Target, a DUF1877 family protein from Paenibacillaceae: MGMIGIYLAVHKEQIEQLAQGELLMEDMALDAFESLDIDKAWQAIHYVLCEDIHNGAPPMGYVVPMLDDQGLEFSEFGSFYLNHEQVIEASIAISAISEAAFRERYSLADLVENAVYPVVSDEDEQEFFDYLYANFVEIGRFYSKAATEGNGIIFYVS

Starting design, a 66-residue minibinder: QRPDSAAFFILRVLIYQIEDYPERGNPAEIERFERFIERYLKQFGLDPPEREYFLDKLRRRIEEAQ

Structure prediction before any mutation:
């Protein structure tokens, strides 16, 4: 089971309607949108990029979005949107991060010390790195496609 | 002003993790996790009713994990 991170690619006009309260998540047919499931990797990826489970300065803070003024009432935990321009900015920033740069930021010891979901005390360092990085690559592909197609993004935990 | 959405998201995630935290039967780890959540409650500056809401949820989750 666990807490699963999900991205939806949503056209920028619908993002604006959600932001203004003219459209509600509960009235959307979510299975009609292109989606990415990054499993349990979301909090650890955010931590690697932003060195915190909560705070994250743009553009790295856009990768697992948690912007205070861009929350939506959806799911048990809540959800967050990014507008199209933020997706473009994030896509560029993600593309600039090499595997080596991501590895340099990665510290399993820090993840364990800070109780970052889903890390356990006996996690295999290389396997967990590979797990995170593979999902980070998929986020980059998803954001790049969303940027090209005029989309914003919704992130939520299920 | 309303507490921000990010604070509520993080608090809900932390509360949920009590059942999934690997050392469920280990009181020291449960206590450490509770302290972690308490730090976030103080850090976020939530209104008293909102703090009580999350404290009640935390207490219920801890009881369920026992």
């Amino acid at each position: 089971m666990g807490m699963i991170g999900i991205y939806l690619a949503v056209h920028k006009e619908q993002i604006e309607q959600l932001a203004q309260g003219e459209l509600l998540m509960e009235d959307m047919a979510l299975d009609a949108f292109e989606s990415l499931d990054i499993d349990k990797a979301w909090q650890a990826i955010h931590y690697v990029l932003c060195e915190d489970i909560h705070n994250g300065a743009p553009p790295m803070g856009y990768v697992v979005p948690m912007l205070d003024d861009q929350g939506l009432e959806f799911s048990e935990f809540g959800s967050f949107y990014l507008n199209h321009e933020q997706v473009i900015e994030a896509s560029i920033a993600i593309s600039a991060i090499s595997e080596a740069a991501f590895r340099e930021r990665y510290s399993l010891a820090d993840l364990v010390e800070n109780a970052v979901y889903p890390v356990v005390s006996d996690e295999d360092e290389q396997e967990f790195f590979d797990y995170l990085y593979a999902n980070f690559v998929e986020i980059g592909r998803f954001y790049s496609k969303a940027a090209t197609e005029g989309n914003g993004i919704i992130f939520y935990v299920s | 002003q309303r507490p921000d959405s990010a604070a509520f998201f993080i608090l809900r995630v932390l509360i949920y993790q009590i059942e999934d935290y690997p050392e469920r039967g280990n009181p020291a780890e449960i206590e450490r996790f509770e302290r972690f959540i308490e730090r976030y409650l103080k850090q976020f500056g939530l209104d008293p009713p909102e703090r009580e809401y999350f404290l009640d949820k935390l207490r219920r989750r801890i009881e369920e994990a026992q």

The site on the target centred on a hydrophobic patch formed by M3, W42, M66, F77, F80 and V157. Around it lay loops bearing D52, I53 and H54, the acidic D68 and E76, and a stretch from A115 to D122. The starting binder laid its first helix across the patch, while its second helix reached target I53, H54 and E113. All structures and binding changes here were computed, not measured, and reflect how a prediction rated each variant's interface.

The variant D4F+V13D scored far below the starting design and could not be placed reliably on the target. Binder D4 had been near the like charge of target D68, while V13 had rested on target M3 and W42. Burying a carboxylate against those nonpolar side chains was probably costly, although the two edits were not separated.

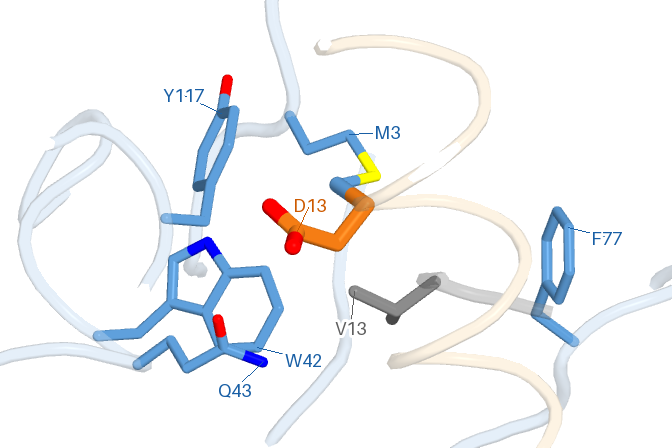
V13D beside target M3, W42, F77 and Y117, with the old side chain in gray, the new one in orange and the target's residues in blue. The close-ups each come from a single predicted structure, whose polar contacts are dashed; only those that persist from model to model count as bonds in the text.

I10A+Y40N was predicted to bind worse, and its position on the target was uncertain. Binder I10 had touched target I53, H54 and M66, and Y40 had also leaned on I53. Shortening both may have left that exposed isoleucine poorly covered.

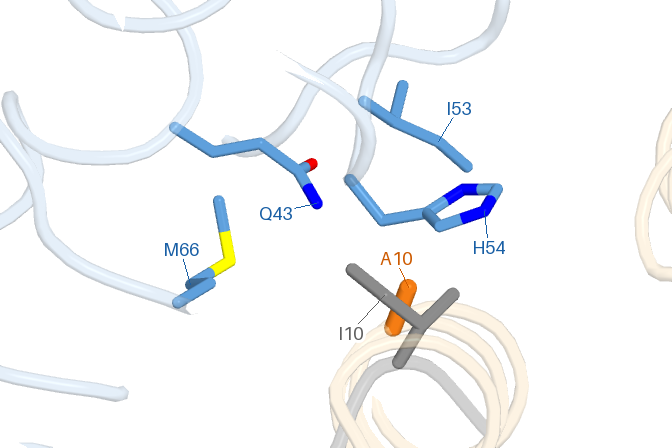
I10A with target Q43, I53, H54 and M66.

S5W was predicted to be harmless, with no real gain. The serine had touched target F80, and the tryptophan kept this contact while spreading over target G71, L72 and E73. There seemed to be room for a large ring, but the added surface did not improve on the starting design, which was retained.

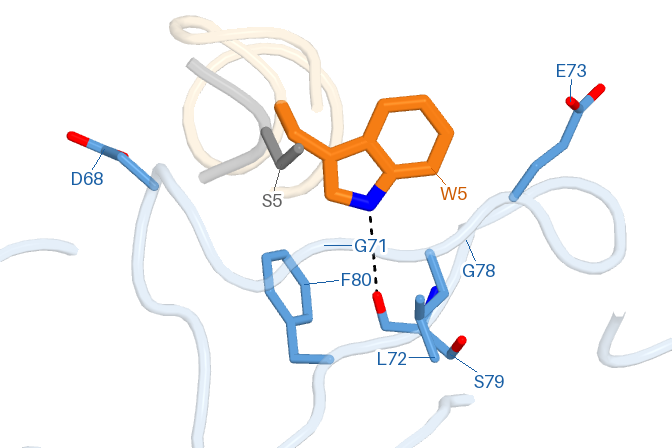
S5W with target G71, L72, E73 and F80.

A6G scored above the starting design and became the best design so far. The alanine had rested on target M66. The glycine gave up that contact and made a backbone hydrogen bond to target D68, while binder S5 bonded to the same residue, backbone to backbone. Removing the methyl group probably let the start of the helix, with its free amide groups, approach the target loop more closely.

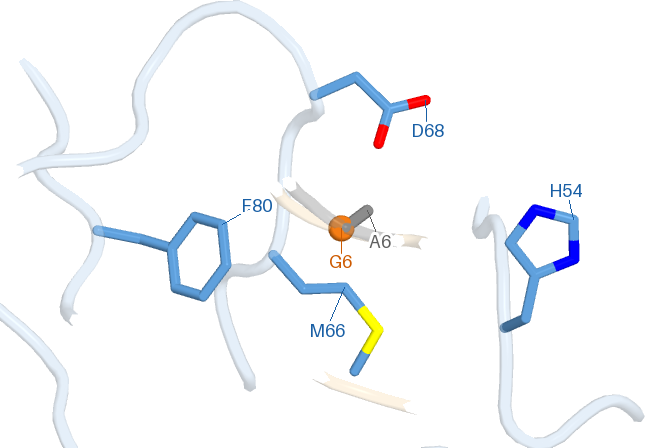
A6G with target H54, M66, D68 and F80.

E29G+R32H scored level with the best design so far and was not kept. Binder position 29 had no lasting target contact before or after. At position 32, the arginine's hydrogen bonds to the backbone of target V112 and E113 gave way to a histidine resting on target A115, and binder Q17 gained a bond to the A115 backbone. The gains may have offset the losses.

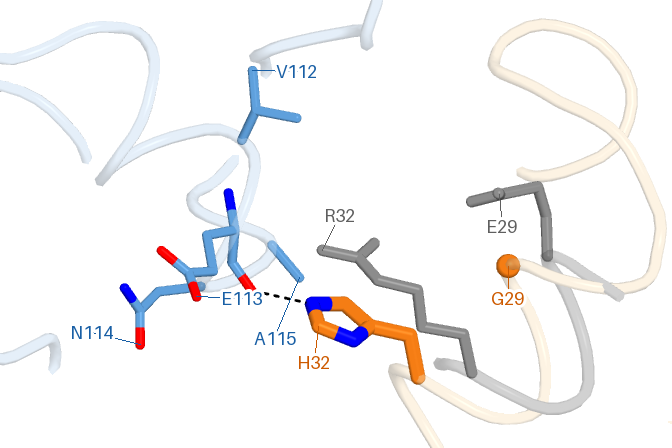
R32H, made together with E29G, near target V112, E113, N114 and A115.

A7Q+Q43R was predicted to be helpful, and both edits were carried forward. Binder position 7 kept its backbone hydrogen bond to target D68. At binder position 43, a glutamine that only grazed target H54 became an arginine forming a salt bridge with target D52. This charge pair was the likelier source of the gain, though neither edit was tried alone.

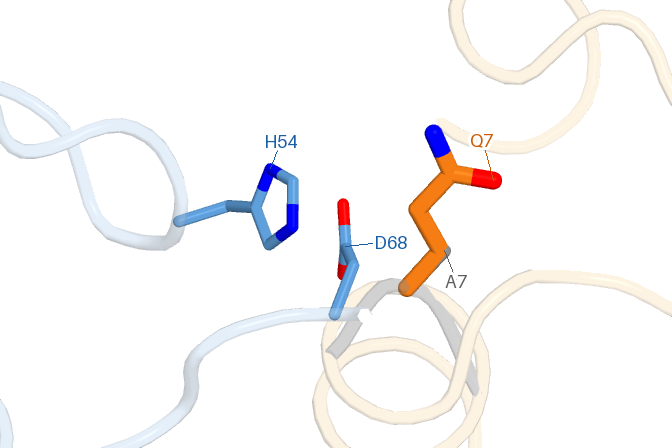
A7Q with target H54 and D68.

R12Y was predicted to bind far worse than the best design so far. Both side chains lay against target F77, but the tyrosine lacked the arginine's hydrogen bond to the backbone of target E76. Binder S5 also lost its backbone bond with target D68 and its contact with F80. A flexible, positive donor seemed to suit this acidic edge better than a rigid ring.

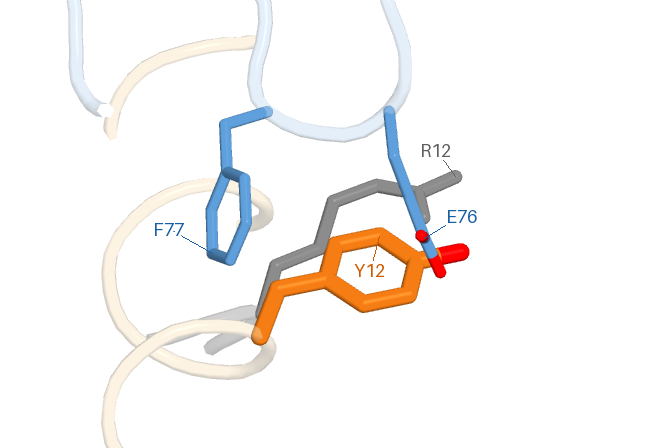
R12Y with target E76 and F77.

F9L likewise scored far below the best design so far. The phenylalanine had reached target W42, M66, F77, F80 and V157, whereas the leucine missed W42 and V157. Binder S5 lost its backbone bond with target D68, and L14 came away from target I53. This single edit suggested that hydrophobicity was not enough, and that the pocket needed the reach and flat face of the ring.

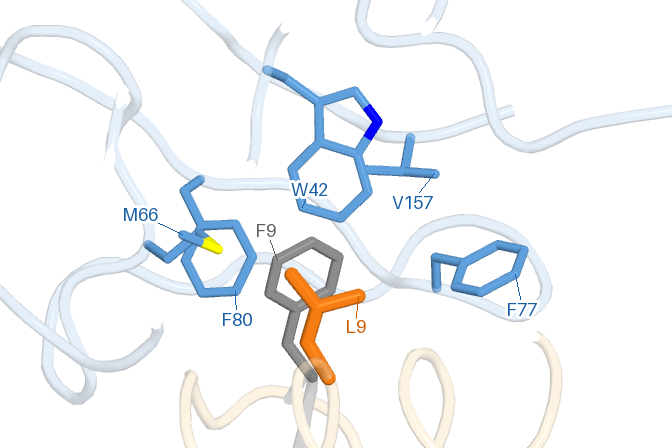
F9L with target W42, M66, F77, F80 and V157.

Y16W+R43N was predicted to be harmful. Binder Y16 had lain on target E76 and F77 and hydrogen-bonded to E76. The tryptophan touched target M3 and F77 but made no such bond, and the short, neutral N43 lost the salt bridge with target D52. Either missing polar interaction could have accounted for the decline.

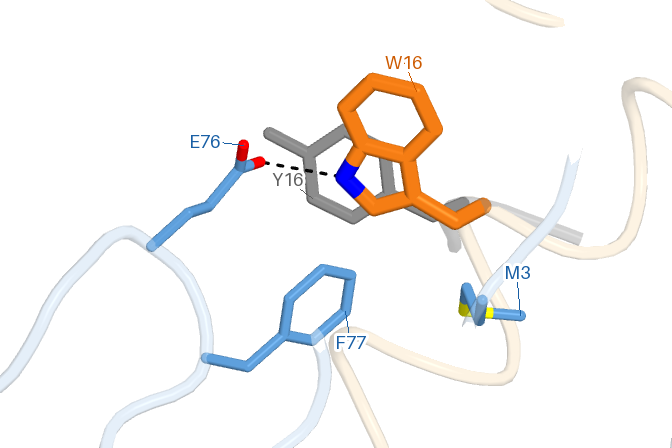
Y16W with target M3, E76 and F77.

Y16A+Y40N scored far below the best design so far, and no dependable arrangement of the complex emerged. The edits removed one binder tyrosine from target E76 and F77 and another from target I53. Losing ring contacts on both helices at once was plausibly more than the interface could absorb.

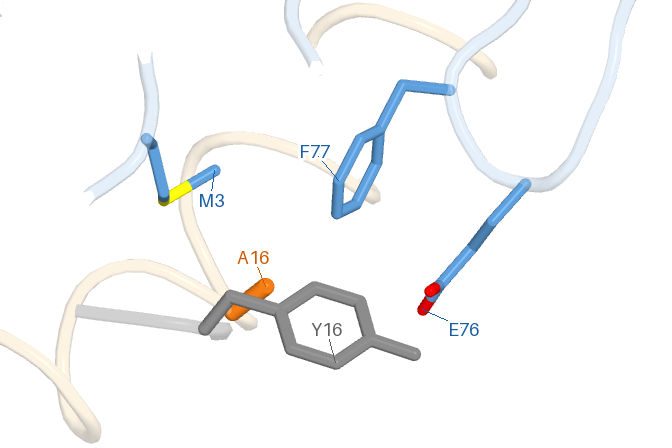
Y16A with target M3, E76 and F77.

For F9M+V13M, predicted binding was far worse. Binder M9 kept target F77 and F80 but left W42, M66 and V157 for the loop around G71 to E73. Binder M13 reached target V157 but lost W42, so neither position touched that tryptophan any longer. The hydrogen bonds to target D68 also rearranged, suggesting that the two flexible chains had seated the helix differently.

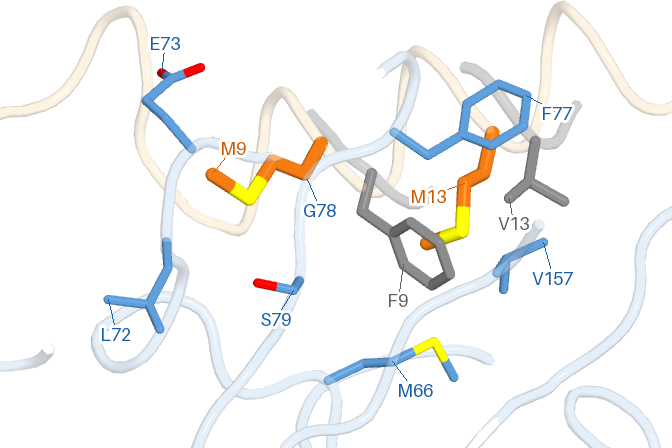
F9M+V13M with target M66, L72, E73, F77 and V157.

V13N+R32F was predicted to be very harmful and left the binding mode unresolved. Binder V13 had sat against target M3, W42 and F77, and R32 had bonded to the backbone of target V112 and E113. Since R32H had been tolerated alongside E29G, suspicion fell more on the polar amide in the hydrophobic patch, though the phenylalanine may have contributed.

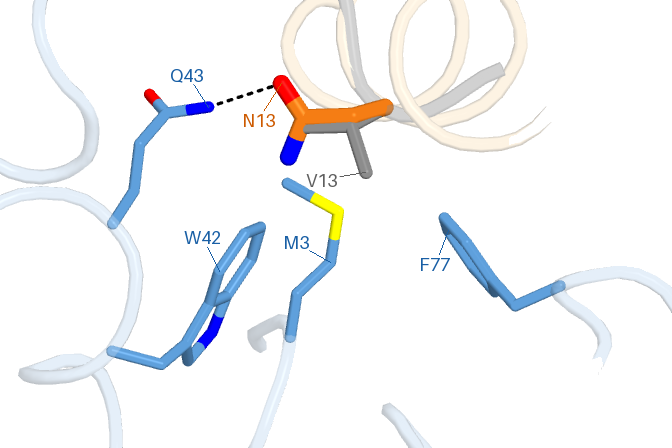
V13N with target M3, W42, Q43 and F77.

L14E+R24K also fell far below the best design so far in predicted binding. Binder L14 had pressed on target I53, whereas the glutamate only brushed target Q43 and I53. The lysine lost the arginine's contact with target V120, and binder F44 parted from target H54. A charge in place of nonpolar cover for I53 was a plausible cause, but the edits were not tested separately.

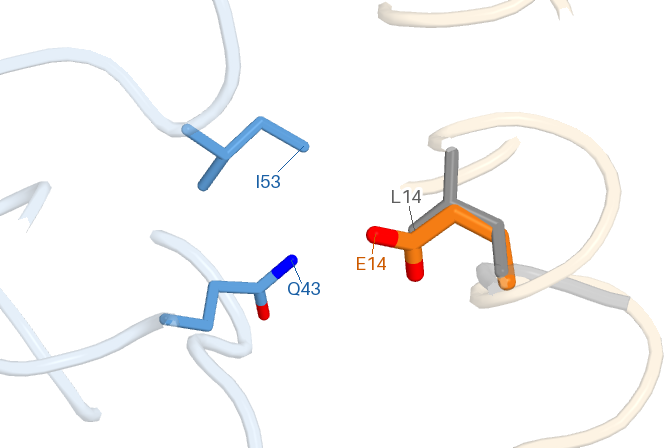
L14E with target Q43 and I53.

S5L+F9S was predicted to bind far worse, with no trustworthy placement of the binder. Binder S5 had touched target D68 and F80, and F9 had filled the central pocket. Position 5 had accepted tryptophan in the starting design, whereas even leucine had been costly at position 9, so a pocket left empty by serine was the more likely explanation.

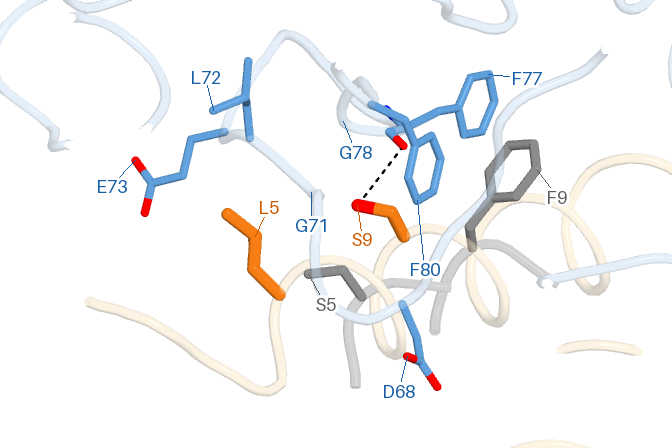
S5L+F9S with target D68, G71, L72, F77 and F80.

D4A+S5A scored above the best design so far and replaced it. Binder A4 only skimmed target D68, and the aspartate's like charge was gone. A5 retained the serine's backbone bond with D68 and its contacts with target D68 and F80. Relief of repulsion could explain the gain, as could alanine's preference for a helix at position 5.

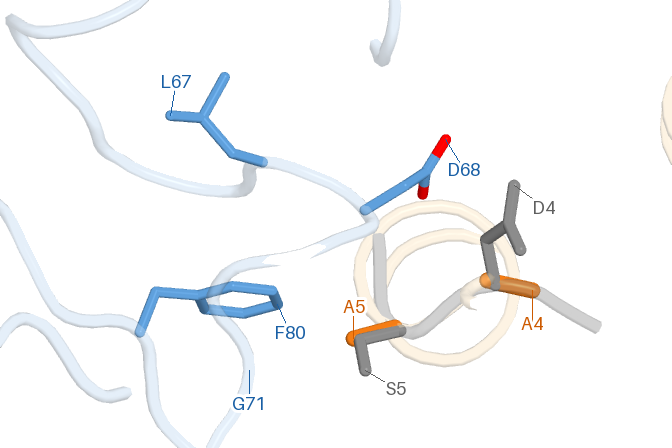
D4A+S5A with target L67, D68, G71 and F80.

I10A+Y16A was predicted to bind worse than this new best design. Binder A10 still touched target I53 but no longer H54 or M66. A16 stayed near target M3 and F77 but lost the hydrogen bond to E76, and binder K57 lost its salt bridge with that glutamate. The small side chains apparently preserved the seating of the helix while thinning its contacts.

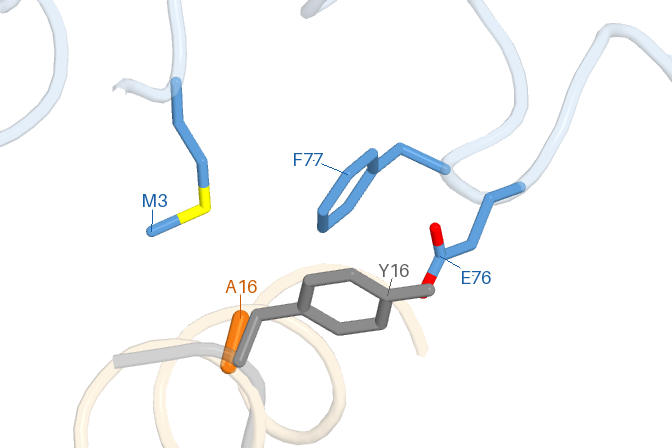
Y16A with target M3, E76 and F77.

A4L+F9N scored far below the best design so far. Binder L4 lay against target D68 and D69. N9 hydrogen-bonded to the backbone of target L72 and S79 but abandoned W42, M66 and V157, and binder A5 lost its hold on target D68 and F80. As with the other replacements of F9, the pocket probably went underfilled, and new polar bonds did not compensate.

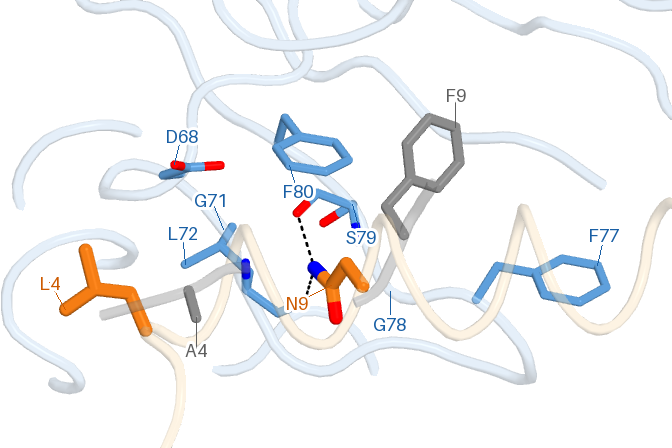
A4L+F9N with target D68, G71, L72, F77, S79 and F80.

G6V+V13N was predicted to be very harmful. Binder V6 touched target H54, M66, D68 and F80, yet the backbone bonds from binder positions 5, 6 and 7 to D68 all disappeared, as if the branched side chain had wedged the helix away. N13 kept the valine's neighbours, target M3, W42 and F77, but set a polar group among them. Both edits may have cost something.

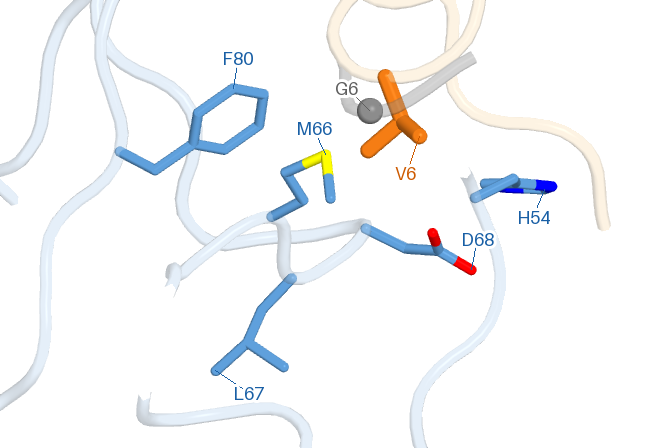
G6V with target H54, M66, D68 and F80.

E23K+F36V was predicted to bind better, and both edits were kept. Binder E23 had scarcely reached target S121, while the lysine lay along target V120 and D122 and formed a salt bridge with D122. V36 touched target N114 and A115, as the phenylalanine had. Binder V13 gained a contact with target Y117, Y21 gained one with V120, and Q17 bonded to the A115 backbone, although I10 lost target M66 and R32 its bond to E113. The charge reversal probably suited this acidic loop, but the smaller valine may also have let the binder settle closer.

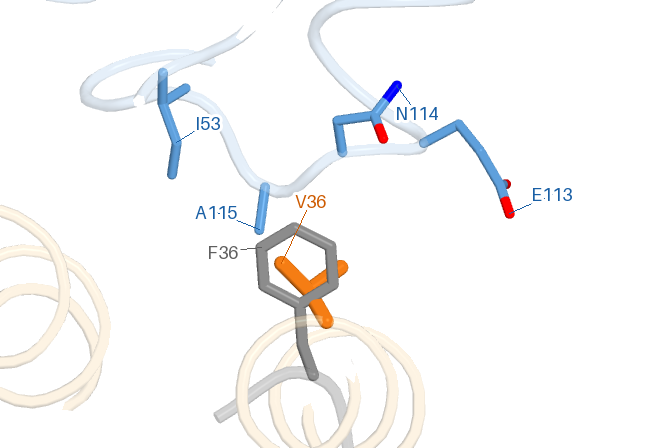
F36V with target I53, E113, N114 and A115.

That variant was the best overall, combining D4A+S5A+A6G+A7Q+E23K+F36V+Q43R. It scored far above the starting design, and its interface was predicted with confidence.

Final design: QRPAAGQFFILRVLIYQIEDYPKRGNPAEIERFERVIERYLKRFGLDPPEREYFLDKLRRRIEEAQ

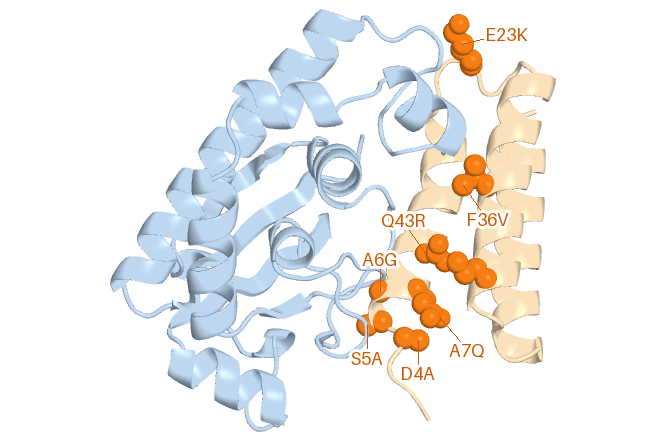
The final complex, with the target in pale blue, the binder in pale orange and the side chains that differ from the start as orange spheres.

Overall, the predictions favored a binder that kept its hydrophobic centre and matched the target's acidic rim. The centre called for phenylalanine at binder position 9, reaching target W42 and V157, and a compact nonpolar residue such as valine at 13. Glycine at 6 was favored where the binder's backbone met target D68, and arginine at 12 beside target E76 and F77. Evidence from paired edits also supported tyrosine at 16 for target E76, cover for target I53 from binder I10, L14 and Y40, a neutral residue at 4, and positive side chains at 43 and 23 facing target D52 and D122. The predictions weighed against smaller or more flexible replacements for F9, polar groups at 13, an acid at 14 and bulk at 6, although several of these were seen only alongside a second edit.